# Fitting a nanobody to toxin Css4

The target is beta-mammal toxin Css4.

Target sequence: MNSLLMITACLALVGTVWAKEGYLVNSYTGCKFECFKLGDNDYCLRECRQQYGKGSGGYCYAFGCWCTHLYEQAVVWPLPNKTCNGK

Starting nanobody, numbered sequentially along the chain: EVQLVESGGGLVQPGGSLTLSCAASGFTVSGKIFAWYRQAPGKKRELVAGIYSNGGTQYMDSVKGRFTISRDNAKNSVYLQMNSLRAEDTAVYYCATVLLIGVEDPVVWGQGTLVTVSS

In silico complex, binder last:
Amino acid sequence: MNSLLMITACLALVGTVWAKEGYLVNSYTGCKFECFKLGDNDYCLRECRQQYGKGSGGYCYAFGCWCTHLYEQAVVWPLPNKTCNGK
Amino acid sequence: EVQLVESGGGLVQPGGSLTLSCAASGFTVSGKIFAWYRQAPGKKRELVAGIYSNGGTQYMDSVKGRFTISRDNAKNSVYLQMNSLRAEDTAVYYCATVLLIGVEDPVVWGQGTLVTVSS
């Protein structure tokens, strides 16, 4: 059994766990968080970090806050059984 | 087909006023996020003013108090009232929105309208 290969494989898996991205979602309404300044956006960064933790990033993409470096289990838009405005 | 058409640009002297219009066709403006952006030659496109889905507004610092964004649902249009114009306001002005049409919401841009502030 190659211990070095198993350790390398585990480190690789840990390295990919925080690669999820997606739109920040309001869990009550199912709607995206709206933004205007495209690209780098301090509002989106703050809101992404508040919901997903200080290791996450965020910027404005197509008028919605896009969060980066998320844990794989993070809940992002769209919600499974809820659409914005209930439709 | 979905379209935004800007109008109202032109040549104006410093201190003057212009009203830009953004007429939507193929969809309604009600409840939709809109923003005006501008781009001067050799510069990046920058936010000027935005109106949220709920009607709240945001302005860049340099236009606050001089520019007003509004949405007129009856005319299916968004406006930018520009007062106390300055030379630095010279740019092509674009309106933009998104449609909530699925997983990916493409941005809809207008063609732009030129504003020139010159003595």

Nothing here is measured: every structure and every change in binding is a computed prediction.

## The CDR loops

Q: The nanobody's Ile33 rests against the toxin's Glu34, Phe36 and Phe63. Is the mutant with tryptophan in place of Ile33 a stronger binder than the starting design?

A: No, it is predicted to be far weaker. No reliable binding pose emerges, probably because the bulky indole cannot fit where isoleucine does.

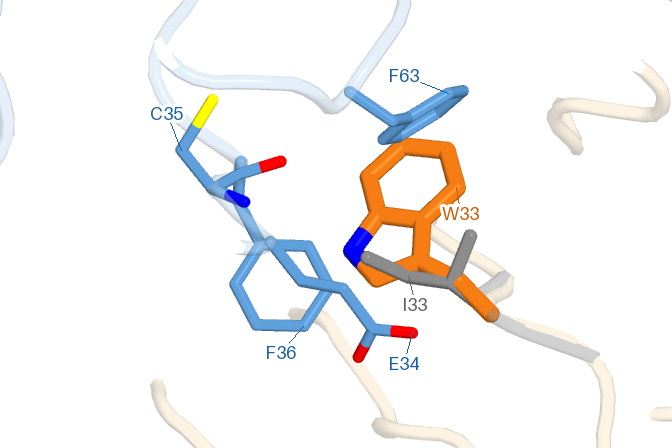
Tryptophan (orange) in place of Ile33 (gray), overlaid on the earlier pose beside toxin Glu34, Phe36 and Phe63 (blue). Here and below, any dashes link polar atoms that lie close in one sampled model; the text counts only contacts that most of the models share.

Q: Val107 touches the toxin's Ala62 and Phe63, while Glu104 has no lasting partner. Do valine in place of Glu104 and methionine in place of Val107 improve complementarity?

A: Yes, predicted binding improves, and this mutant becomes the running best. Met107 keeps the same partners and Val104 finds none, so the contacts leave the gain unexplained.

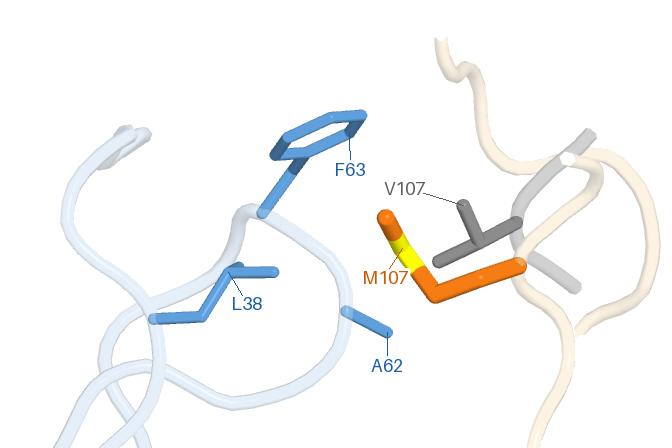
Methionine in place of Val107, beside toxin Leu38, Ala62 and Phe63.

Q: Ile51 and Thr97 only graze the toxin's Phe36 and Phe63, respectively. Do phenylalanine in place of Ile51 and leucine in place of Thr97 hurt binding?

A: Yes, predicted binding suffers badly, with no convincing pose. Either larger side chain may disturb the nanobody's own packing.

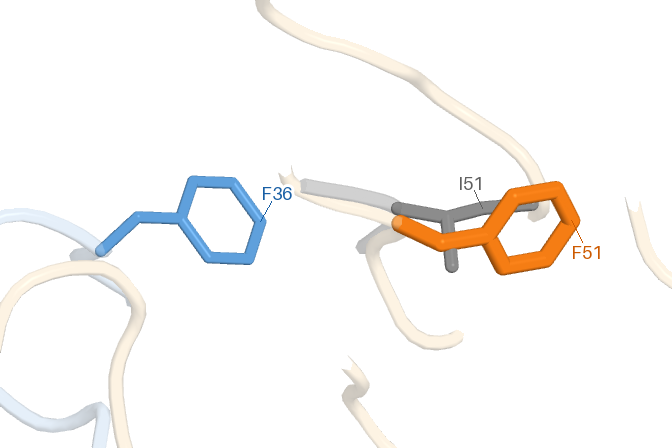
Phenylalanine in place of Ile51, overlaid on the earlier pose near toxin Phe36.

Q: Ser53 hydrogen-bonds to the toxin's Glu34 through backbone and side chain, and Gln58 touches its Phe36. Any binding penalty from arginine in place of Ser53 and glutamate in place of Gln58?

A: None is predicted, and no bonus either, so neither is kept. Glu58 still meets Phe36, while Arg53 trades the hydrogen bonds for a salt bridge to Glu34, perhaps an even exchange.

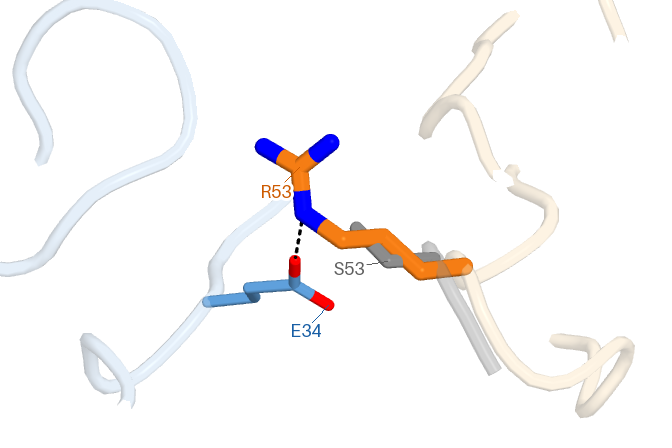
Arginine in place of Ser53, beside toxin Glu34.

## Around the toxin's Phe36 and Tyr61

Q: Ala35 sits against the toxin's Phe36 and Phe63, and Gly50 brushes that same Phe36. Do serine in place of Ala35 and isoleucine in place of Gly50 make a weaker binder?

A: Yes, far weaker in the model, which finds no dependable pose. Isoleucine may crowd Phe36, or serine's hydroxyl may suit the greasy surroundings poorly.

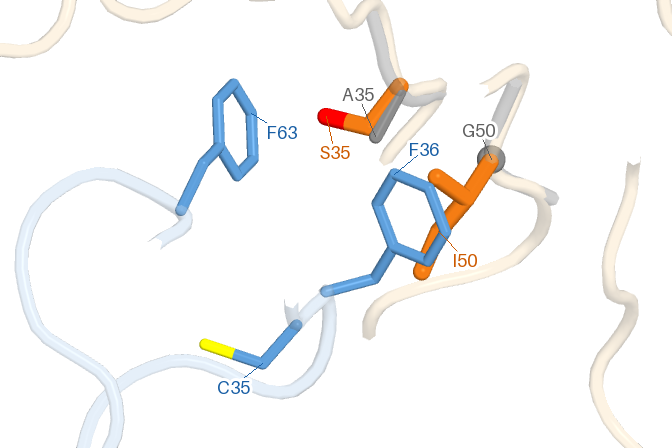
Serine in place of Ala35 and isoleucine in place of Gly50, overlaid on the earlier pose near toxin Phe36 and Phe63.

Q: Gln58 contacts the toxin's Phe36, and Val104 has no regular partner. Can tyrosine in place of Gln58 and arginine in place of Val104 be regarded as beneficial?

A: Yes, they are predicted to be beneficial, and both join the running best. Tyr58 lies against Phe36, Arg104 reaches the toxin's Tyr61 and Trp66, and the nanobody's Leu47 and Met60 pick up toxin Lys37. Packing one aromatic ring against another may help, though either mutation could be responsible.

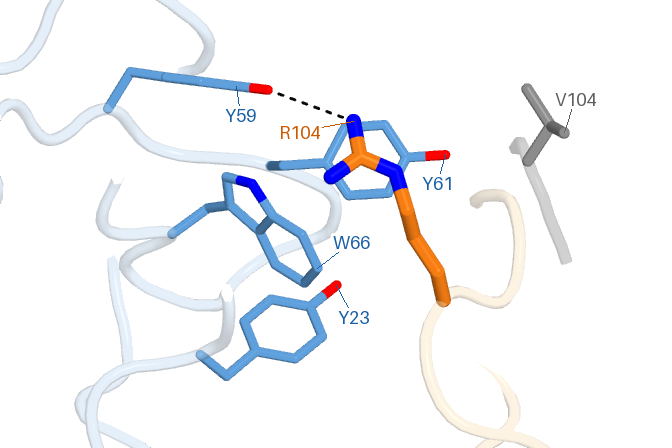
Arginine in place of Val104 near toxin Tyr61 and Trp66, with the old binder overlaid on the new pose.

Q: Gly50 skims the toxin's Phe36, and Asp105 its Tyr61 and Ala62. Is the mutant with alanine in place of Gly50 and glutamine in place of Asp105 stronger than the running best?

A: No, it is predicted to be much weaker. Gln105 hydrogen-bonds to toxin Lys32 and touches toxin Trp77. Ala50 presses on Phe36, which loses contact with the nanobody's Ala35 and Tyr58, suggesting that even a methyl group displaces the ring.

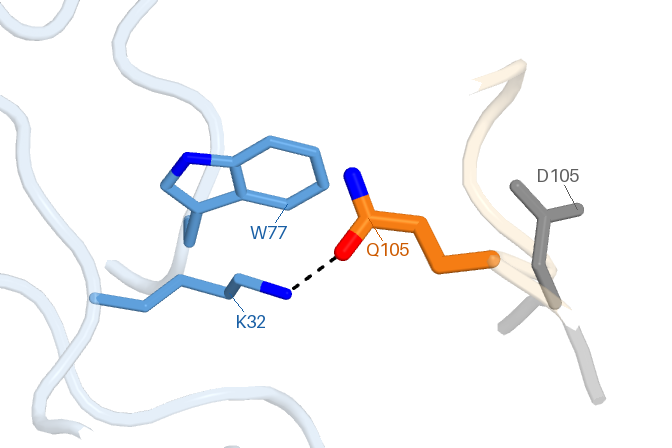
Glutamine in place of Asp105, beside toxin Lys32 and Trp77.

Q: Arg104 lies against the toxin's Tyr61 and Trp66, and Met107 against its Leu38, Ala62 and Phe63. Do isoleucine in place of Arg104 and valine in place of Met107 improve the fit?

A: No, computed binding is about the same, and the running best stands. Ile104 has no steady partner and Val107 lets go of Leu38, so those contacts seem dispensable.

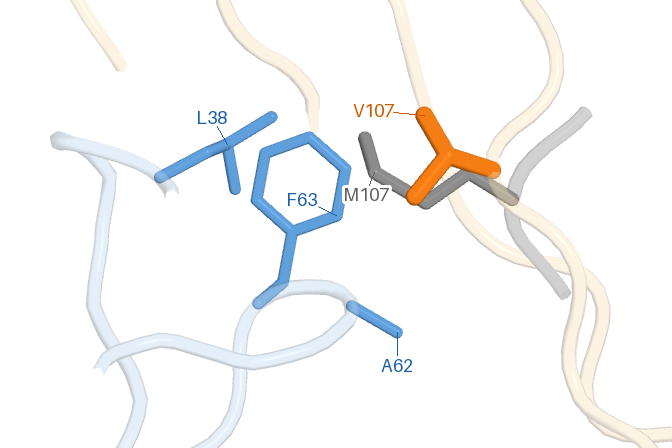
Valine in place of Met107, beside toxin Leu38, Ala62 and Phe63.

## Around the toxin's Lys32 and Phe63

Q: Tyr52 covers the toxin's Glu34 and Phe36, and Leu100 just reaches its Lys32. Does arginine in place of both Tyr52 and Leu100 hurt binding?

A: Yes, it hurts predicted binding. Arg52 keeps both partners, but Arg100 brings positive charge close to Lys32. Repulsion or the missing aromatic ring may outweigh a salt bridge gained between Lys32 and the nanobody's Asp105.

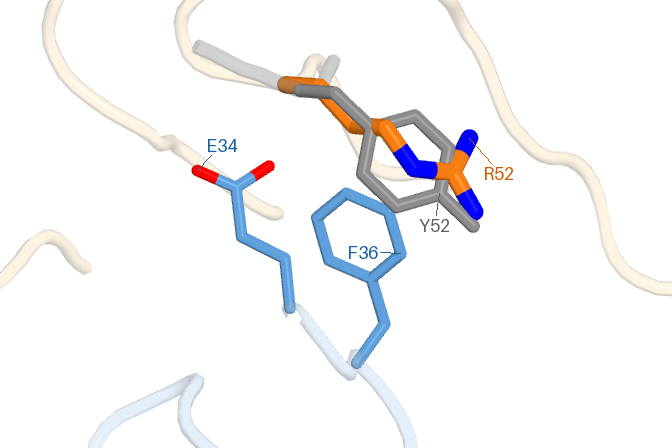
Arginine in place of Tyr52, beside toxin Glu34 and Phe36.

Q: Ala35 nestles against the toxin's Phe36 and Phe63, and Arg104 against its Tyr61 and Trp66. Any penalty from methionine in place of Ala35 and valine in place of Arg104?

A: Yes, a large predicted penalty. Met35 touches both phenylalanines and Val104 keeps Tyr61, but the pose shifts. Despite new CDR3 contacts, the nanobody's Tyr37 loses its hydrogen bond to the Phe36 backbone and its packing against toxin Leu38 and Phe63. Val104 is tolerated in an earlier design, making methionine's bulk the likelier cause.

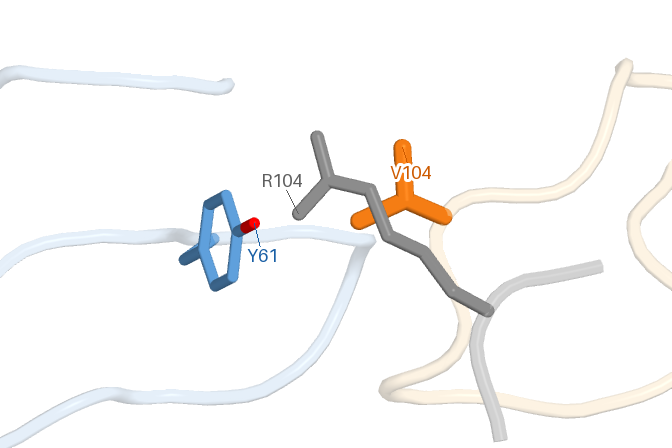
Valine in place of Arg104 near toxin Tyr61, with the old binder overlaid on the new pose.

Q: Gly50 lightly touches the toxin's Phe36, while Arg104 meets its Tyr61 and Trp66. Do threonine in place of Gly50 and methionine in place of Arg104 weaken the binder?

A: Yes, it is modelled as far weaker, with no trustworthy pose. Position 104 accepts other hydrophobic residues, so suspicion falls on threonine crowding Phe36.

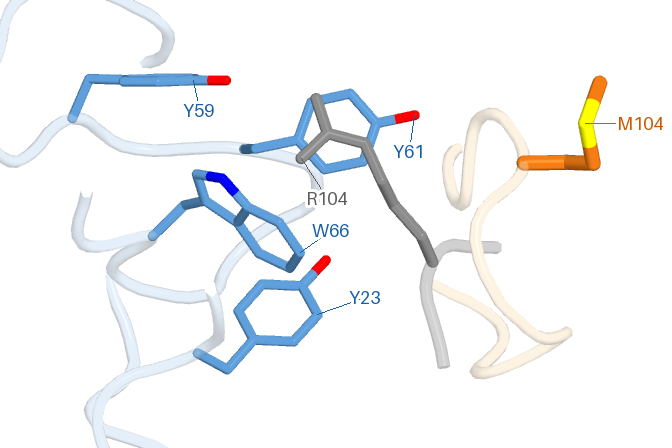
Methionine in place of Arg104, overlaid on the earlier pose near toxin Tyr61 and Trp66.

Q: Arg104 leans on the toxin's Tyr61 and Trp66, and Asp105 grazes its Tyr61 and Ala62. Can tryptophan in place of Arg104 and serine in place of Asp105 be considered beneficial?

A: No, they are predicted to be inconsequential and are not kept. Trp104 finds no stable contact and Ser105 only brushes Ala62, suggesting that this stretch contributes little in this pose.

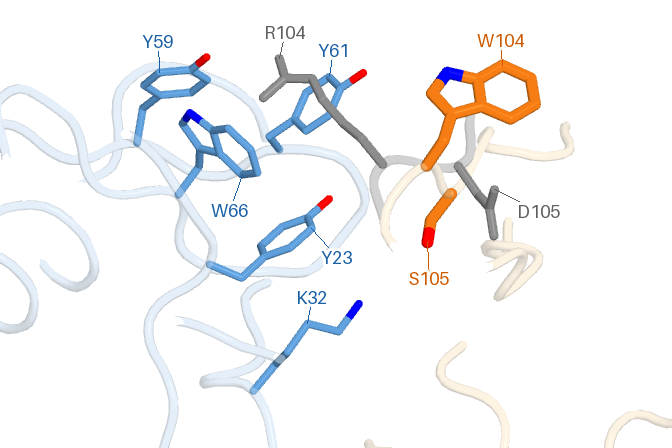
Tryptophan in place of Arg104 and serine in place of Asp105, near toxin Lys32, Tyr61 and Trp66.

## The CDR2 face and the CDR3 edge

Q: Gly50 just meets the toxin's Phe36, and Tyr52 rests on its Glu34 and Phe36. Is the mutant with valine in place of Gly50 and phenylalanine in place of Tyr52 stronger than the running best?

A: No, it is predicted to be far weaker and lacks a credible pose. The lost hydroxyl could matter, but every mutant replacing Gly50 fares very poorly, which points to crowding.

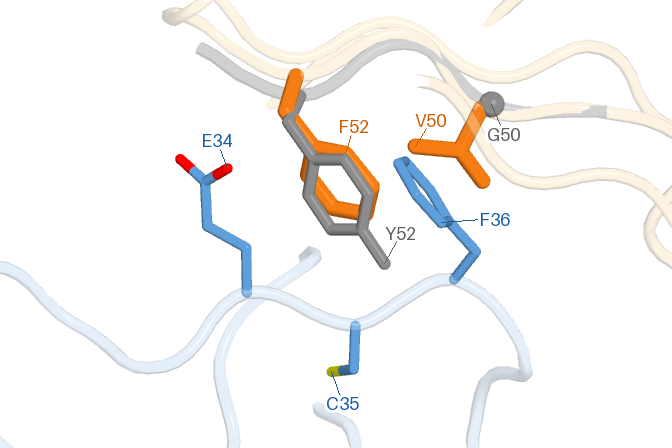
Valine in place of Gly50 and phenylalanine in place of Tyr52, overlaid on the earlier pose near toxin Glu34 and Phe36.

Q: Pro106 makes no persistent contact with the toxin. Does glutamate in place of Pro106 improve complementarity?

A: Yes, modelled binding improves, giving a new running best. Glu106 has no steady partner either, but the nanobody's Asp105 gains a hydrogen bond to toxin Tyr23 and a salt bridge to toxin Lys32, and Val98 reaches toxin Ala62. Meanwhile, Arg104 releases the toxin's Tyr61 and Trp66, and Met107 its Leu38. Removing the rigid proline may let CDR3 settle more favorably.

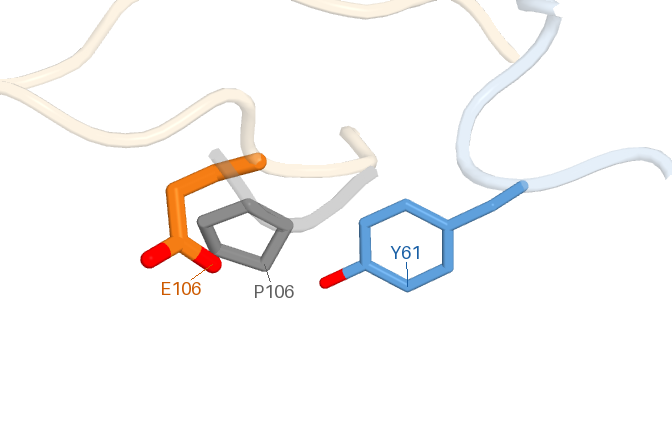
Glutamate in place of Pro106, shown with toxin Tyr61.

Q: The nanobody's Phe34 scarcely reaches toxin Phe36, while Tyr52 contacts toxin Glu34 and Phe36. Do leucine in place of Phe34 and lysine in place of Tyr52 hurt binding?

A: Yes, predicted binding suffers. Leu34 remains marginal, and Lys52 keeps Phe36 but loses Glu34 despite its opposite charge. Position 52 may need a broad ring more than a charge, though leucine could also contribute.

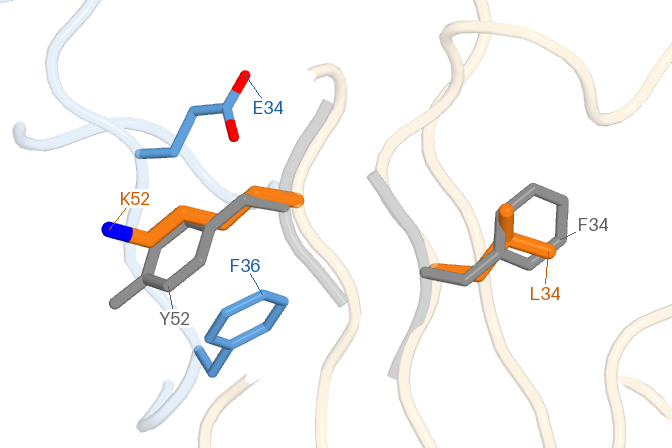
Leucine in place of Phe34 and lysine in place of Tyr52, beside toxin Glu34 and Phe36.

Q: Tyr58 sits against the toxin's Phe36. Any penalty from lysine in place of Tyr58?

A: Yes, a penalty is predicted. Lys58 still touches Phe36, but a flexible, charged chain probably matches that ring less well than tyrosine does.

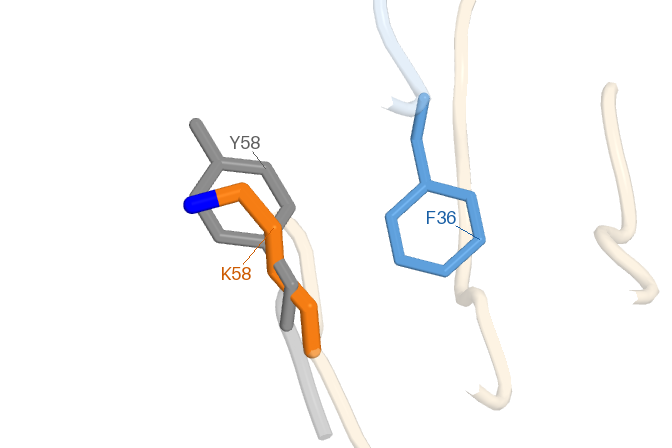
Lysine in place of Tyr58, beside toxin Phe36.

## The whole interface

The overall best design carries tyrosine in place of Gln58, arginine in place of Glu104, glutamate in place of Pro106 and methionine in place of Val107. Its predicted binding is far better than the starting nanobody's.

Final sequence: EVQLVESGGGLVQPGGSLTLSCAASGFTVSGKIFAWYRQAPGKKRELVAGIYSNGGTYYMDSVKGRFTISRDNAKNSVYLQMNSLRAEDTAVYYCATVLLIGVRDEMVWGQGTLVTVSS

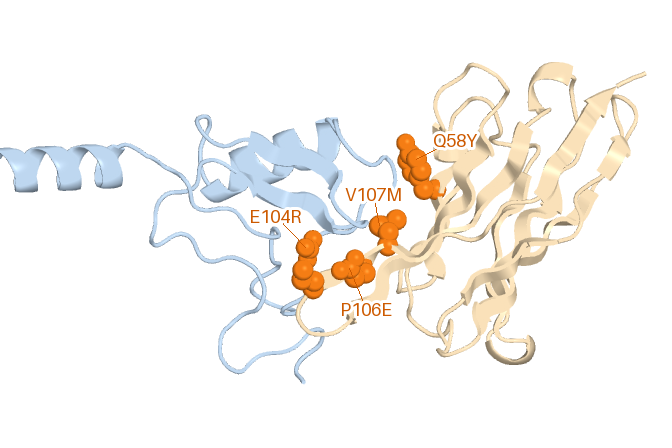
The final complex, with the toxin pale blue, the nanobody pale orange and side chains that differ from the start as orange spheres.

The predictions favor a hydrophobic cradle for the toxin's two interface phenylalanines. The nanobody's Ile33, Leu47, Tyr52 and Tyr58 surround toxin Phe36, while its Ile33, Ala35, Tyr37, Ala96, Val98 and Met107 enclose toxin Phe63. Its Tyr37 and Trp109 cover toxin Leu38. Polar anchors complete the site: Tyr37 bonds to the toxin's backbone, Ser53 to its Glu34, and Asp105 to its Tyr23 and Lys32.

On the nanobody, the model prefers tyrosine to lysine at 58 and glutamate to proline at 106, and it tolerates variety at 104. Paired mutations suggest keeping glycine at 50, alanine at 35 and tyrosine at 52. The predictions argue against tryptophan at 33 and, less certainly, against extra bulk at 51 or 97 and positive charge beside the toxin's Lys32.